# Side-chain replacements in a minibinder against a bacterial carotenoid biosynthesis protein

Target, a bacterial carotenoid biosynthesis protein or one domain of it: MISLALPMSLFWRRVATYLRVLLTQVIYMTPVFWFMELAQNVAWRQVNGDWGWVFPESPYHWFSFGSLILWAGCVSLLWSLHFFWFYPRRVKVWTRLAIATVVTWAGEWFGGYVAANVFGHPLQVWPGSPLVYVHYSAIFFWLSNCIVYHLLTVNVVDLTPAYDAPPDEAPAAQTA

Starting minibinder, 80 residues: MSKEDAEFIRKVLDGEGSDNLEREMAALNVLDYNEARLAKAAASGEGDPDAVADARAEVKDLAEKVEKRYSDTFDRESSQ

The two are predicted to dock like this:
Amino acid sequence: MISLALPMSLFWRRVATYLRVLLTQVIYMTPVFWFMELAQNVAWRQVNGDWGWVFPESPYHWFSFGSLILWAGCVSLLWSLHFFWFYPRRVKVWTRLAIATVVTWAGEWFGGYVAANVFGHPLQVWPGSPLVYVHYSAIFFWLSNCIVYHLLTVNVVDLTPAYDAPPDEAPAAQTA
Amino acid sequence: MSKEDAEFIRKVLDGEGSDNLEREMAALNVLDYNEARLAKAAASGEGDPDAVADARAEVKDLAEKVEKRYSDTFDRESSQ
Repeated sequence: MISLALPMSLFWRRVATYLRVLLTQVIYMTPVFWFMELAQNVAWRQVNGDWGWVFPESPYHWFSFGSLILWAGCVSLLWSLHFFWFYPRRVKVWTRLAIATVVTWAGEWFGGYVAANVFGHPLQVWPGSPLVYVHYSAIFFWLSNCIVYHLLTVNVVDLTPAYDAPPDEAPAAQTA
Repeated sequence: MSKEDAEFIRKVLDGEGSDNLEREMAALNVLDYNEARLAKAAASGEGDPDAVADARAEVKDLAEKVEKRYSDTFDRESSQ
């Protein structure tokens, strides 16, 4: 830990702040998303009679501890997307959710493809999908994940994004 | 710079609301985006050149002020 209170350049201060927030989110959100994944696959099985996705190299078949790494990556993607793209452009909540949902849905396919074809270790596959690494209907799970991300990042670790401040928070003296 | 952006930057500089590193760095990101947009306008010759130059000077002035505030907050929190 660097606790010497040394002067730092603006660049290094910004890097440190970004990493601190990112690490906090990964620690808190990765387990949340991993358990949501378990619940979503169980719900899929209850409705459709078979697992929606499987983990071929997992001894458990329908879940894997290996997907924790993918969830840490997903949190990193969501944080970076919000902080570097959405907030400076003041993108409205519903648009943020729509774009984040599509991006993370596509990210599921990309992560599955890379694991199987670059590293030679299939992680997650959808037996009922012609896309193999994602199902078209998974977009609804990703919407729910992005809604949970939004709600929890506003409320859990004092990571409330300033970009959603209501217009009526402006002091009367400044808005006159 | 949009009306909403200007109000957000004003709030940060006046110390209104919660002072935290994420909020202050978000203000820096807003100013970075505005400078990038105005720099593109200047390079393309789009719009009134004097108005674009004045806007860039304003964004630069605000960025220096927010940078100072952010750096002070960072140093205060790092000293524990």

The site was mostly helical. It combined basic target residues (Arg13, Arg14, Arg20, Arg89, Arg90) with nonpolar ones, including Leu10, Ala16, Val21, Phe83, Pro88 and Leu159. Binder helix 1 lay near target Arg90, helix 2 crossed target Arg14, Phe83 and Pro88, and helix 3 followed the target from Leu10 to Arg20.

Every structure and every effect on binding described here was computed, not measured. Each variant was made from and compared with the current lead, initially the starting design.

## 1. Phe74Trp

With Phe74Trp, in binder helix 3, the modelled interface deteriorated. Phenylalanine had rested against target Met8, Arg13 and Ala16, and the larger indole kept only Arg13 and Ala16. Binder Ser71 gained a hydrogen bond to target Arg13, while binder Asn29 lost its bond to the backbone of target Phe83. The extra bulk may have disturbed the fit elsewhere, and the variant was set aside.

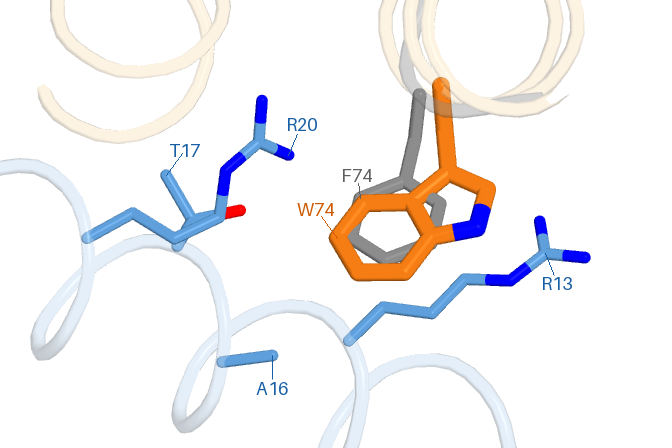
Phe74Trp, with the old binder laid onto the new pose, showing the old side chain in gray, the new one in orange, and target Arg13, Ala16, Thr17 and Arg20 in blue. The close-ups each come from a single predicted structure, whose polar contacts are dashed; the text follows the consensus of the predictions, so the two can differ.

## 2. Asn34Tyr

The helix 2 replacement Asn34Tyr was predicted to diminish binding greatly and was dropped. Asparagine had made no lasting contact with the target, yet the variant could not be placed reliably on the site. The contacts did not explain this loss.

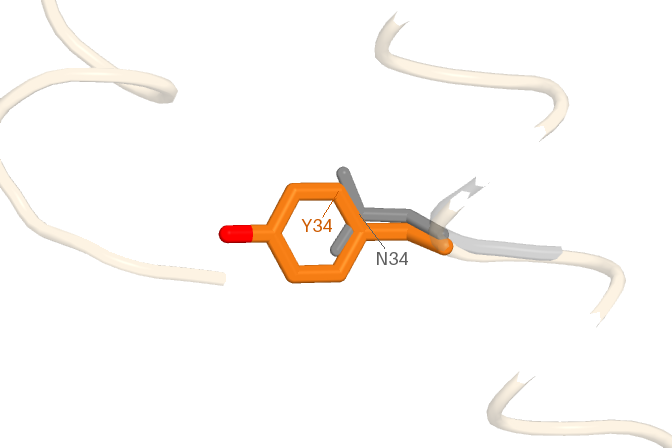
Asn34Tyr laid onto the earlier design's pose, with no target residue near enough to draw.

## 3. Ser71Gln

Ser71Gln, in helix 3, was predicted to bind far worse. Serine had sat against target Arg13, and with glutamine no dependable binding arrangement emerged. Both side chains can form hydrogen bonds, so glutamine's greater length and flexibility may have been the difficulty. Serine stayed.

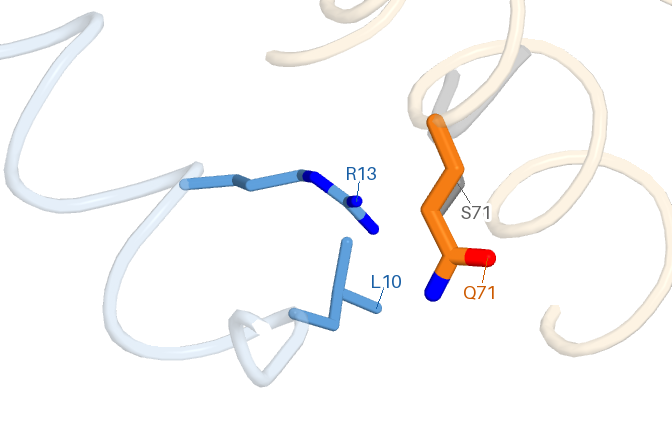
Ser71Gln beside target Leu10 and Arg13.

## 4. Asn34Tyr + Phe74Trp

The modelled interface deteriorated under Asn34Tyr + Phe74Trp, and the pair was not kept. Binder Tyr34 found no steady partner, while Trp74 touched target Arg13 and Ala16 but not Met8. The binder shifted around target Phe83: its Ala26 lost touch with that residue, and its Asn29 exchanged a backbone hydrogen bond there for simple packing. Why the pair fared less badly than Asn34Tyr alone was unclear.

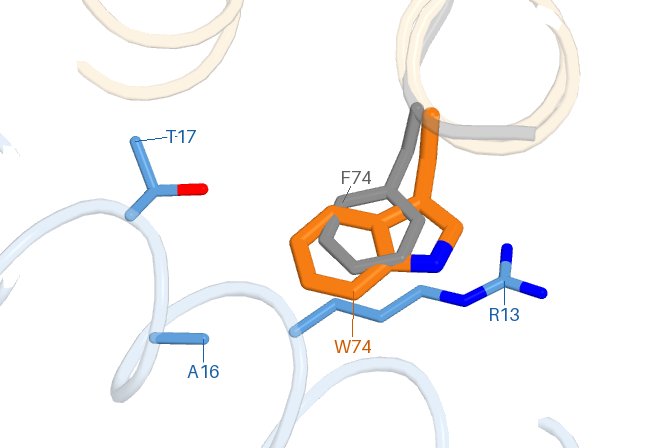
Phe74Trp near target Arg13, Ala16 and Thr17, with the old binder laid onto the new pose.

## 5. Phe8Tyr

Phe8Tyr, in helix 1, left predicted binding about the same. The ring, now bearing a hydroxyl, still met target Ala162 and also reached Tyr163, but the binder moved and its Ala26 parted from target Phe83. Gain and loss may have cancelled, and the current lead kept phenylalanine.

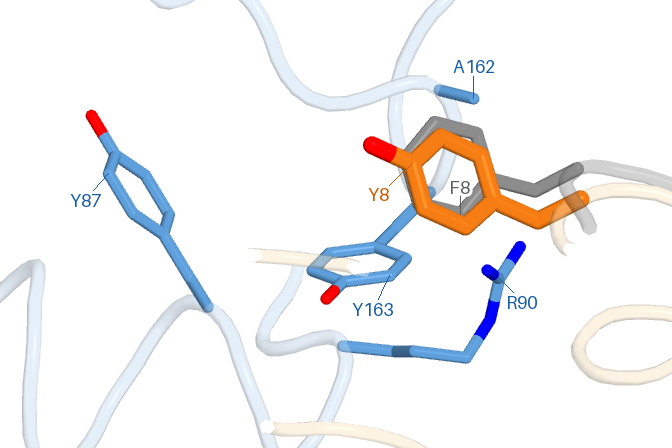
Phe8Tyr among target Tyr87, Arg90, Ala162 and Tyr163.

## 6. Asp5Thr + Phe74Glu

Together, Asp5Thr + Phe74Glu were predicted to diminish binding sharply. Binder Asp5, in helix 1, had only grazed target Arg90, whereas Phe74 had covered target Met8, Arg13 and Ala16. The variant had no trustworthy placement and was discarded. A carboxylate would plausibly suit that largely nonpolar contact poorly, but the effects of the two replacements could not be separated.

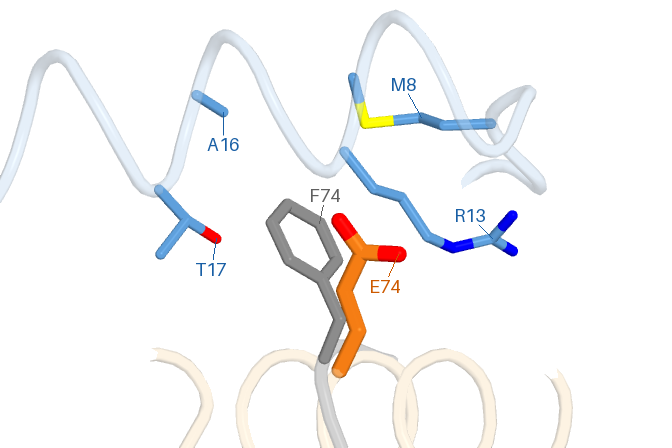
Phe74Glu laid onto the earlier design's pose, near target Met8, Arg13, Ala16 and Thr17.

## 7. Phe74Arg

The Phe74Arg variant was predicted to bind much worse and was rejected. No convincing complex replaced the one in which the phenyl ring had met target Met8, Arg13 and Ala16. Arginine removed the aromatic ring and would have brought positive charge next to target Arg13, either of which could have been costly.

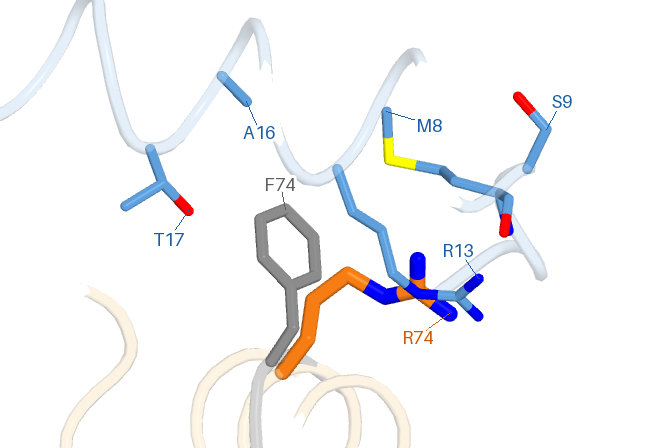
Phe74Arg laid onto the earlier design's pose, with target Met8, Ser9, Arg13, Ala16 and Thr17.

## 8. Asp5Trp

Asp5Trp made the modelled interface deteriorate severely, so aspartate remained. Its contact with target Arg90 had been marginal, yet with tryptophan the binder's position became uncertain. A small acidic residue may have suited these basic surroundings better than a bulky neutral one, even without close contact.

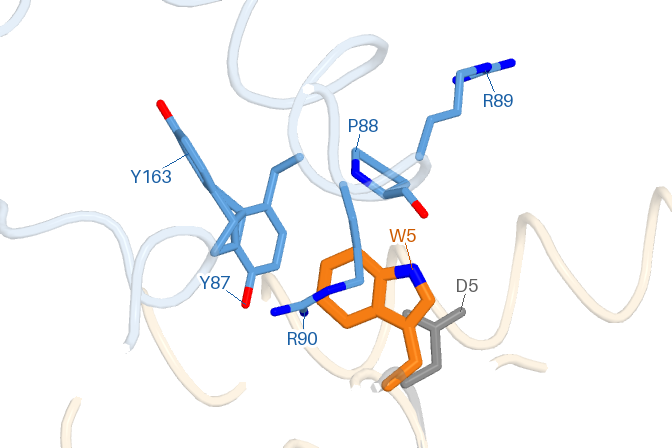
Asp5Trp laid onto the earlier design's pose, near target Tyr87, Pro88, Arg89, Arg90 and Tyr163.

## 9. Glu77Tyr

Far worse binding was predicted for Glu77Tyr, in helix 3. Glutamate had formed a salt bridge with target Arg20, which neutral tyrosine could not reproduce, and the variant lacked a well-defined position on the target. Loss of the charge pair was the likely cause, and glutamate was retained.

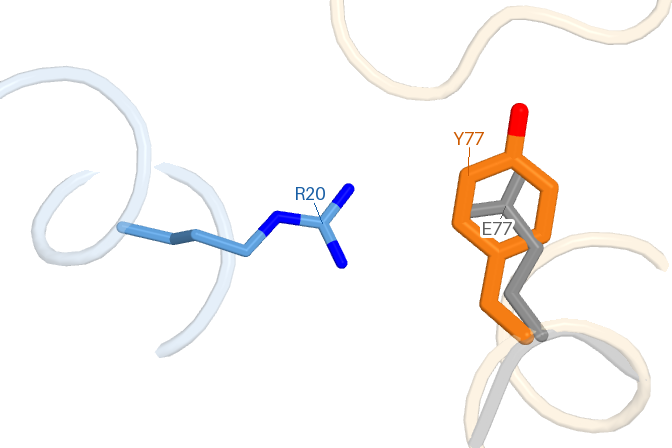
Glu77Tyr laid onto the earlier design's pose, beside target Arg20.

## 10. Glu4Ser + Ser71Asp

Glu4Ser + Ser71Asp, in helices 1 and 3, was predicted to bind far worse and went no further. Binder Glu4 had leaned on target Arg90, and binder Ser71 on target Arg13. Although the variant moved a negative charge from one arginine's neighbourhood to another's, it could not be positioned with confidence. Either replacement, or both, could have been responsible.

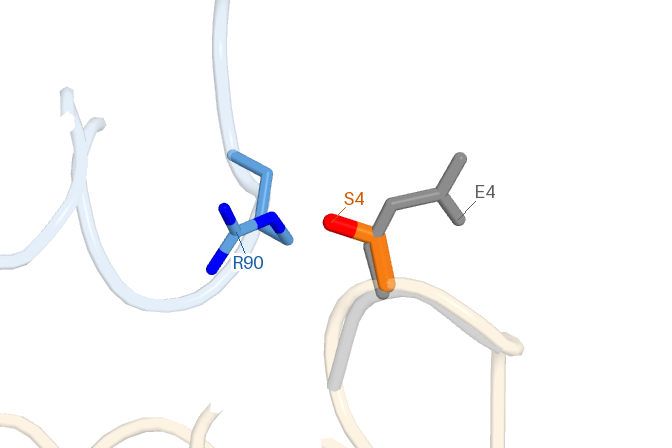
Glu4Ser laid onto the earlier design's pose, beside target Arg90.

## 11. Glu22Val

With Glu22Val, in helix 2, the modelled interface improved. Glutamate had touched only target Leu159, whereas valine nestled among target Val21, Val157 and Leu159. Binder Asn29 also gained packing against target Phe83. A compact hydrocarbon side chain probably suited this hydrophobic patch better than a carboxylate, which is costly to strip of water without a charged partner. This variant became the current lead.

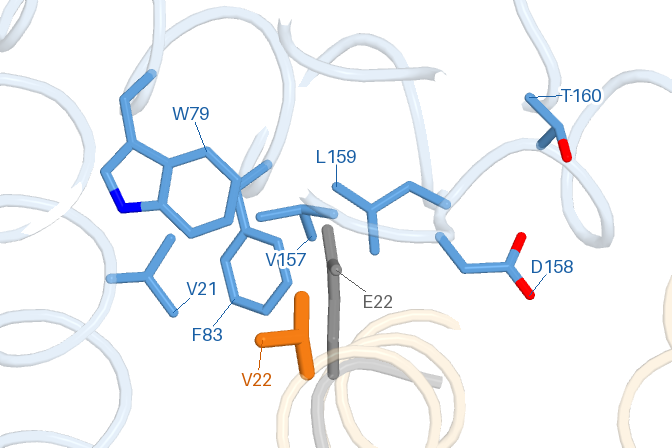
Glu22Val among target residues including Val21, Trp79, Phe83, Val157 and Leu159.

## 12. Ser78Pro

Added to the new lead, Ser78Pro in helix 3 was predicted to diminish binding. Neither side chain steadily engaged the target, but binder Val22 lost its contact with target Val21. Proline lacks the backbone amide hydrogen used in helical bonding and may have acted indirectly through the binder's shape. It was not carried forward.

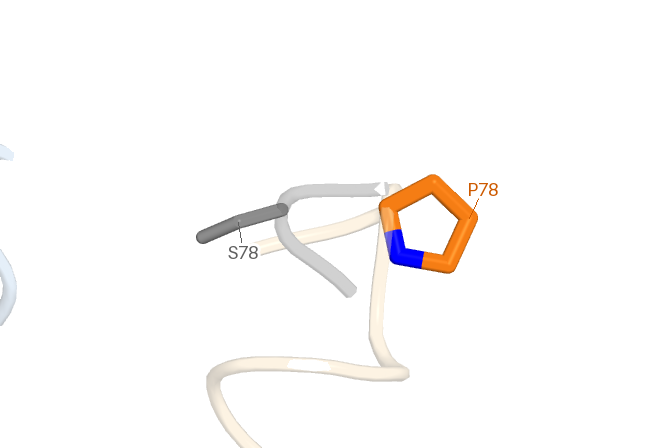
Ser78Pro, with the old binder laid onto the new pose and no target residue near enough to draw.

## 13. Phe74Tyr

Predicted binding was essentially unchanged by Phe74Tyr, and the current lead stood. Tyrosine kept the contacts with target Arg13 and Ala16 but gave up Met8, while binder Ser71 formed a hydrogen bond to target Arg13. This suggested that the Met8 contact was dispensable when a similar ring remained, and that its loss alone did not explain the earlier tryptophan result.

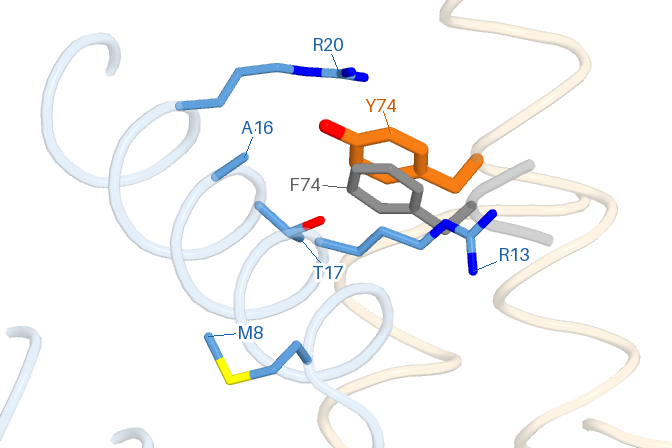
Phe74Tyr with target Met8, Arg13, Ala16, Thr17 and Arg20.

## 14. Phe74Ile

Under Phe74Ile the modelled interface deteriorated greatly, and the variant was dropped. Without the ring that had met target Met8, Arg13 and Ala16, no reliable complex was obtained. Hydrophobicity alone was apparently insufficient: a flat aromatic face can lie along an arginine side chain in a way that branched isoleucine cannot.

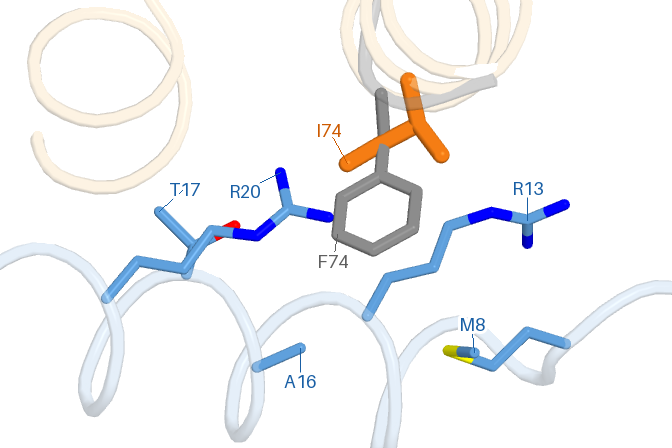
Phe74Ile laid onto the earlier design's pose, near target Met8, Arg13, Ala16, Thr17 and Arg20.

## 15. Asp5Phe

Asp5Phe was predicted to bind much worse and was not adopted. Phenylalanine lay against target Arg89 and Arg90, where aspartate had merely brushed Arg90, but the binder shifted and its Asn29 lost packing against target Phe83. As with tryptophan here, added bulk or lost negative charge probably outweighed anything the ring offered.

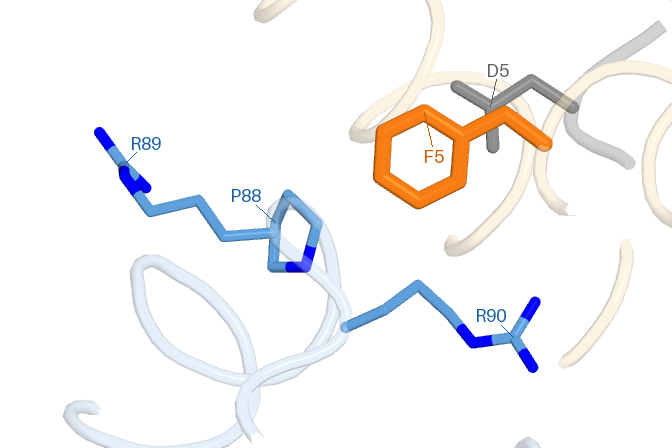
Asp5Phe beside target Pro88, Arg89 and Arg90.

## 16. Ser71Asn + Phe74Trp

The helix 3 pair Ser71Asn + Phe74Trp was predicted to boost binding, and this variant became the current lead. Binder Asn71 hydrogen-bonded to target Arg13, which serine had simply touched, while Trp74 covered target Arg13 and Ala16 without reaching Met8.

Contacts also changed along binder helix 2, where Val22, Met25 and Asn29 gained target Phe83, Phe84 and Pro88, respectively. In exchange, binder Phe8, Met25 and Asn29 lost packing against target Ala162, Tyr18 and Phe83, respectively.

Phe74Trp alone had been unfavorable in the starting design, so Asn71 and Trp74, about a helical turn apart, may have complemented each other around target Arg13. However, Ser71Asn was never tried alone and Val22 was now present, so neither replacement could be given the credit.

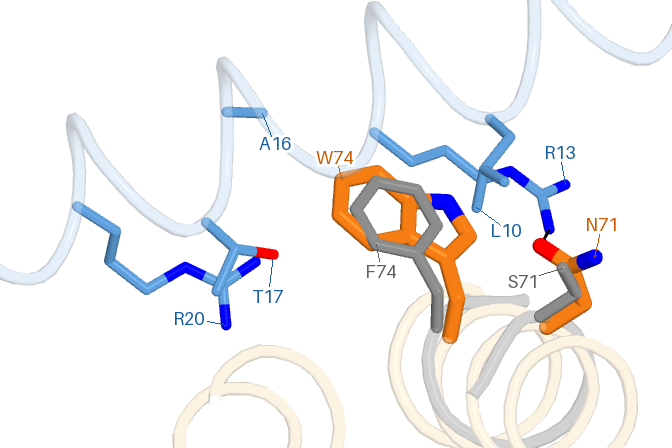
Ser71Asn + Phe74Trp near target Leu10, Arg13, Ala16, Thr17 and Arg20, with the old binder laid onto the new pose.

## The resulting design

The best design overall carried Glu22Val + Ser71Asn + Phe74Trp. It was predicted to bind far better than the starting design, and its interface was modelled with confidence.

Final sequence: MSKEDAEFIRKVLDGEGSDNLVREMAALNVLDYNEARLAKAAASGEGDPDAVADARAEVKDLAEKVEKRYNDTWDRESSQ

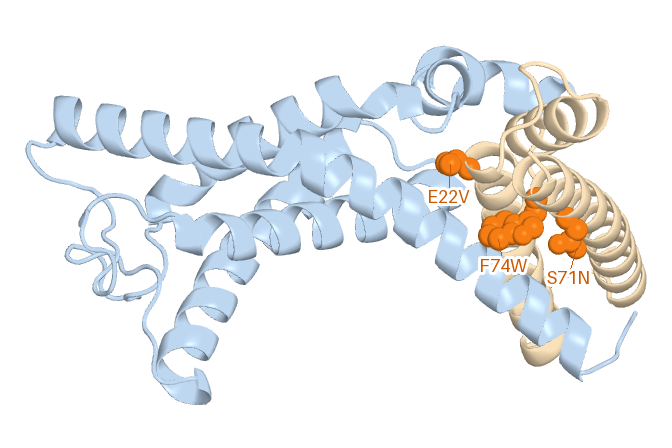
The whole final complex, with the target in pale blue, the binder in pale orange and the side chains that differ from the start as orange spheres.

## What this target wants from a binder

The predictions favored acidic side chains facing the target's arginines. In the final model, binder Asp5, Asp32, Asp75 and Glu77 formed salt bridges with target Arg90, Arg14, Arg13 and Arg20, respectively. Of these, only positions 5 and 77 were varied, and both fared best with the original acid.

Nonpolar surface mattered too. The predictions favored a compact hydrophobic residue at binder position 22, near target Val21 and Phe83, and an aromatic ring at 74, over target Arg13 and Ala16. Phenylalanine and tyrosine were comparable there, while tryptophan came out ahead only alongside binder Asn71 and Val22. Position 71 appeared to suit a short, neutral polar side chain. Binder Met25, Asn29 and Tyr33 lined the target surface around Phe83 and Pro88, and binder Tyr70 hydrogen-bonded to target Thr17 and the nearby backbone, but their preferences went untested.

The predictions argued against charged or aliphatic residues at binder position 74, glutamine at 71, proline at 78, tyrosine at 34, and aromatic rings in place of the acids at 5 and 77.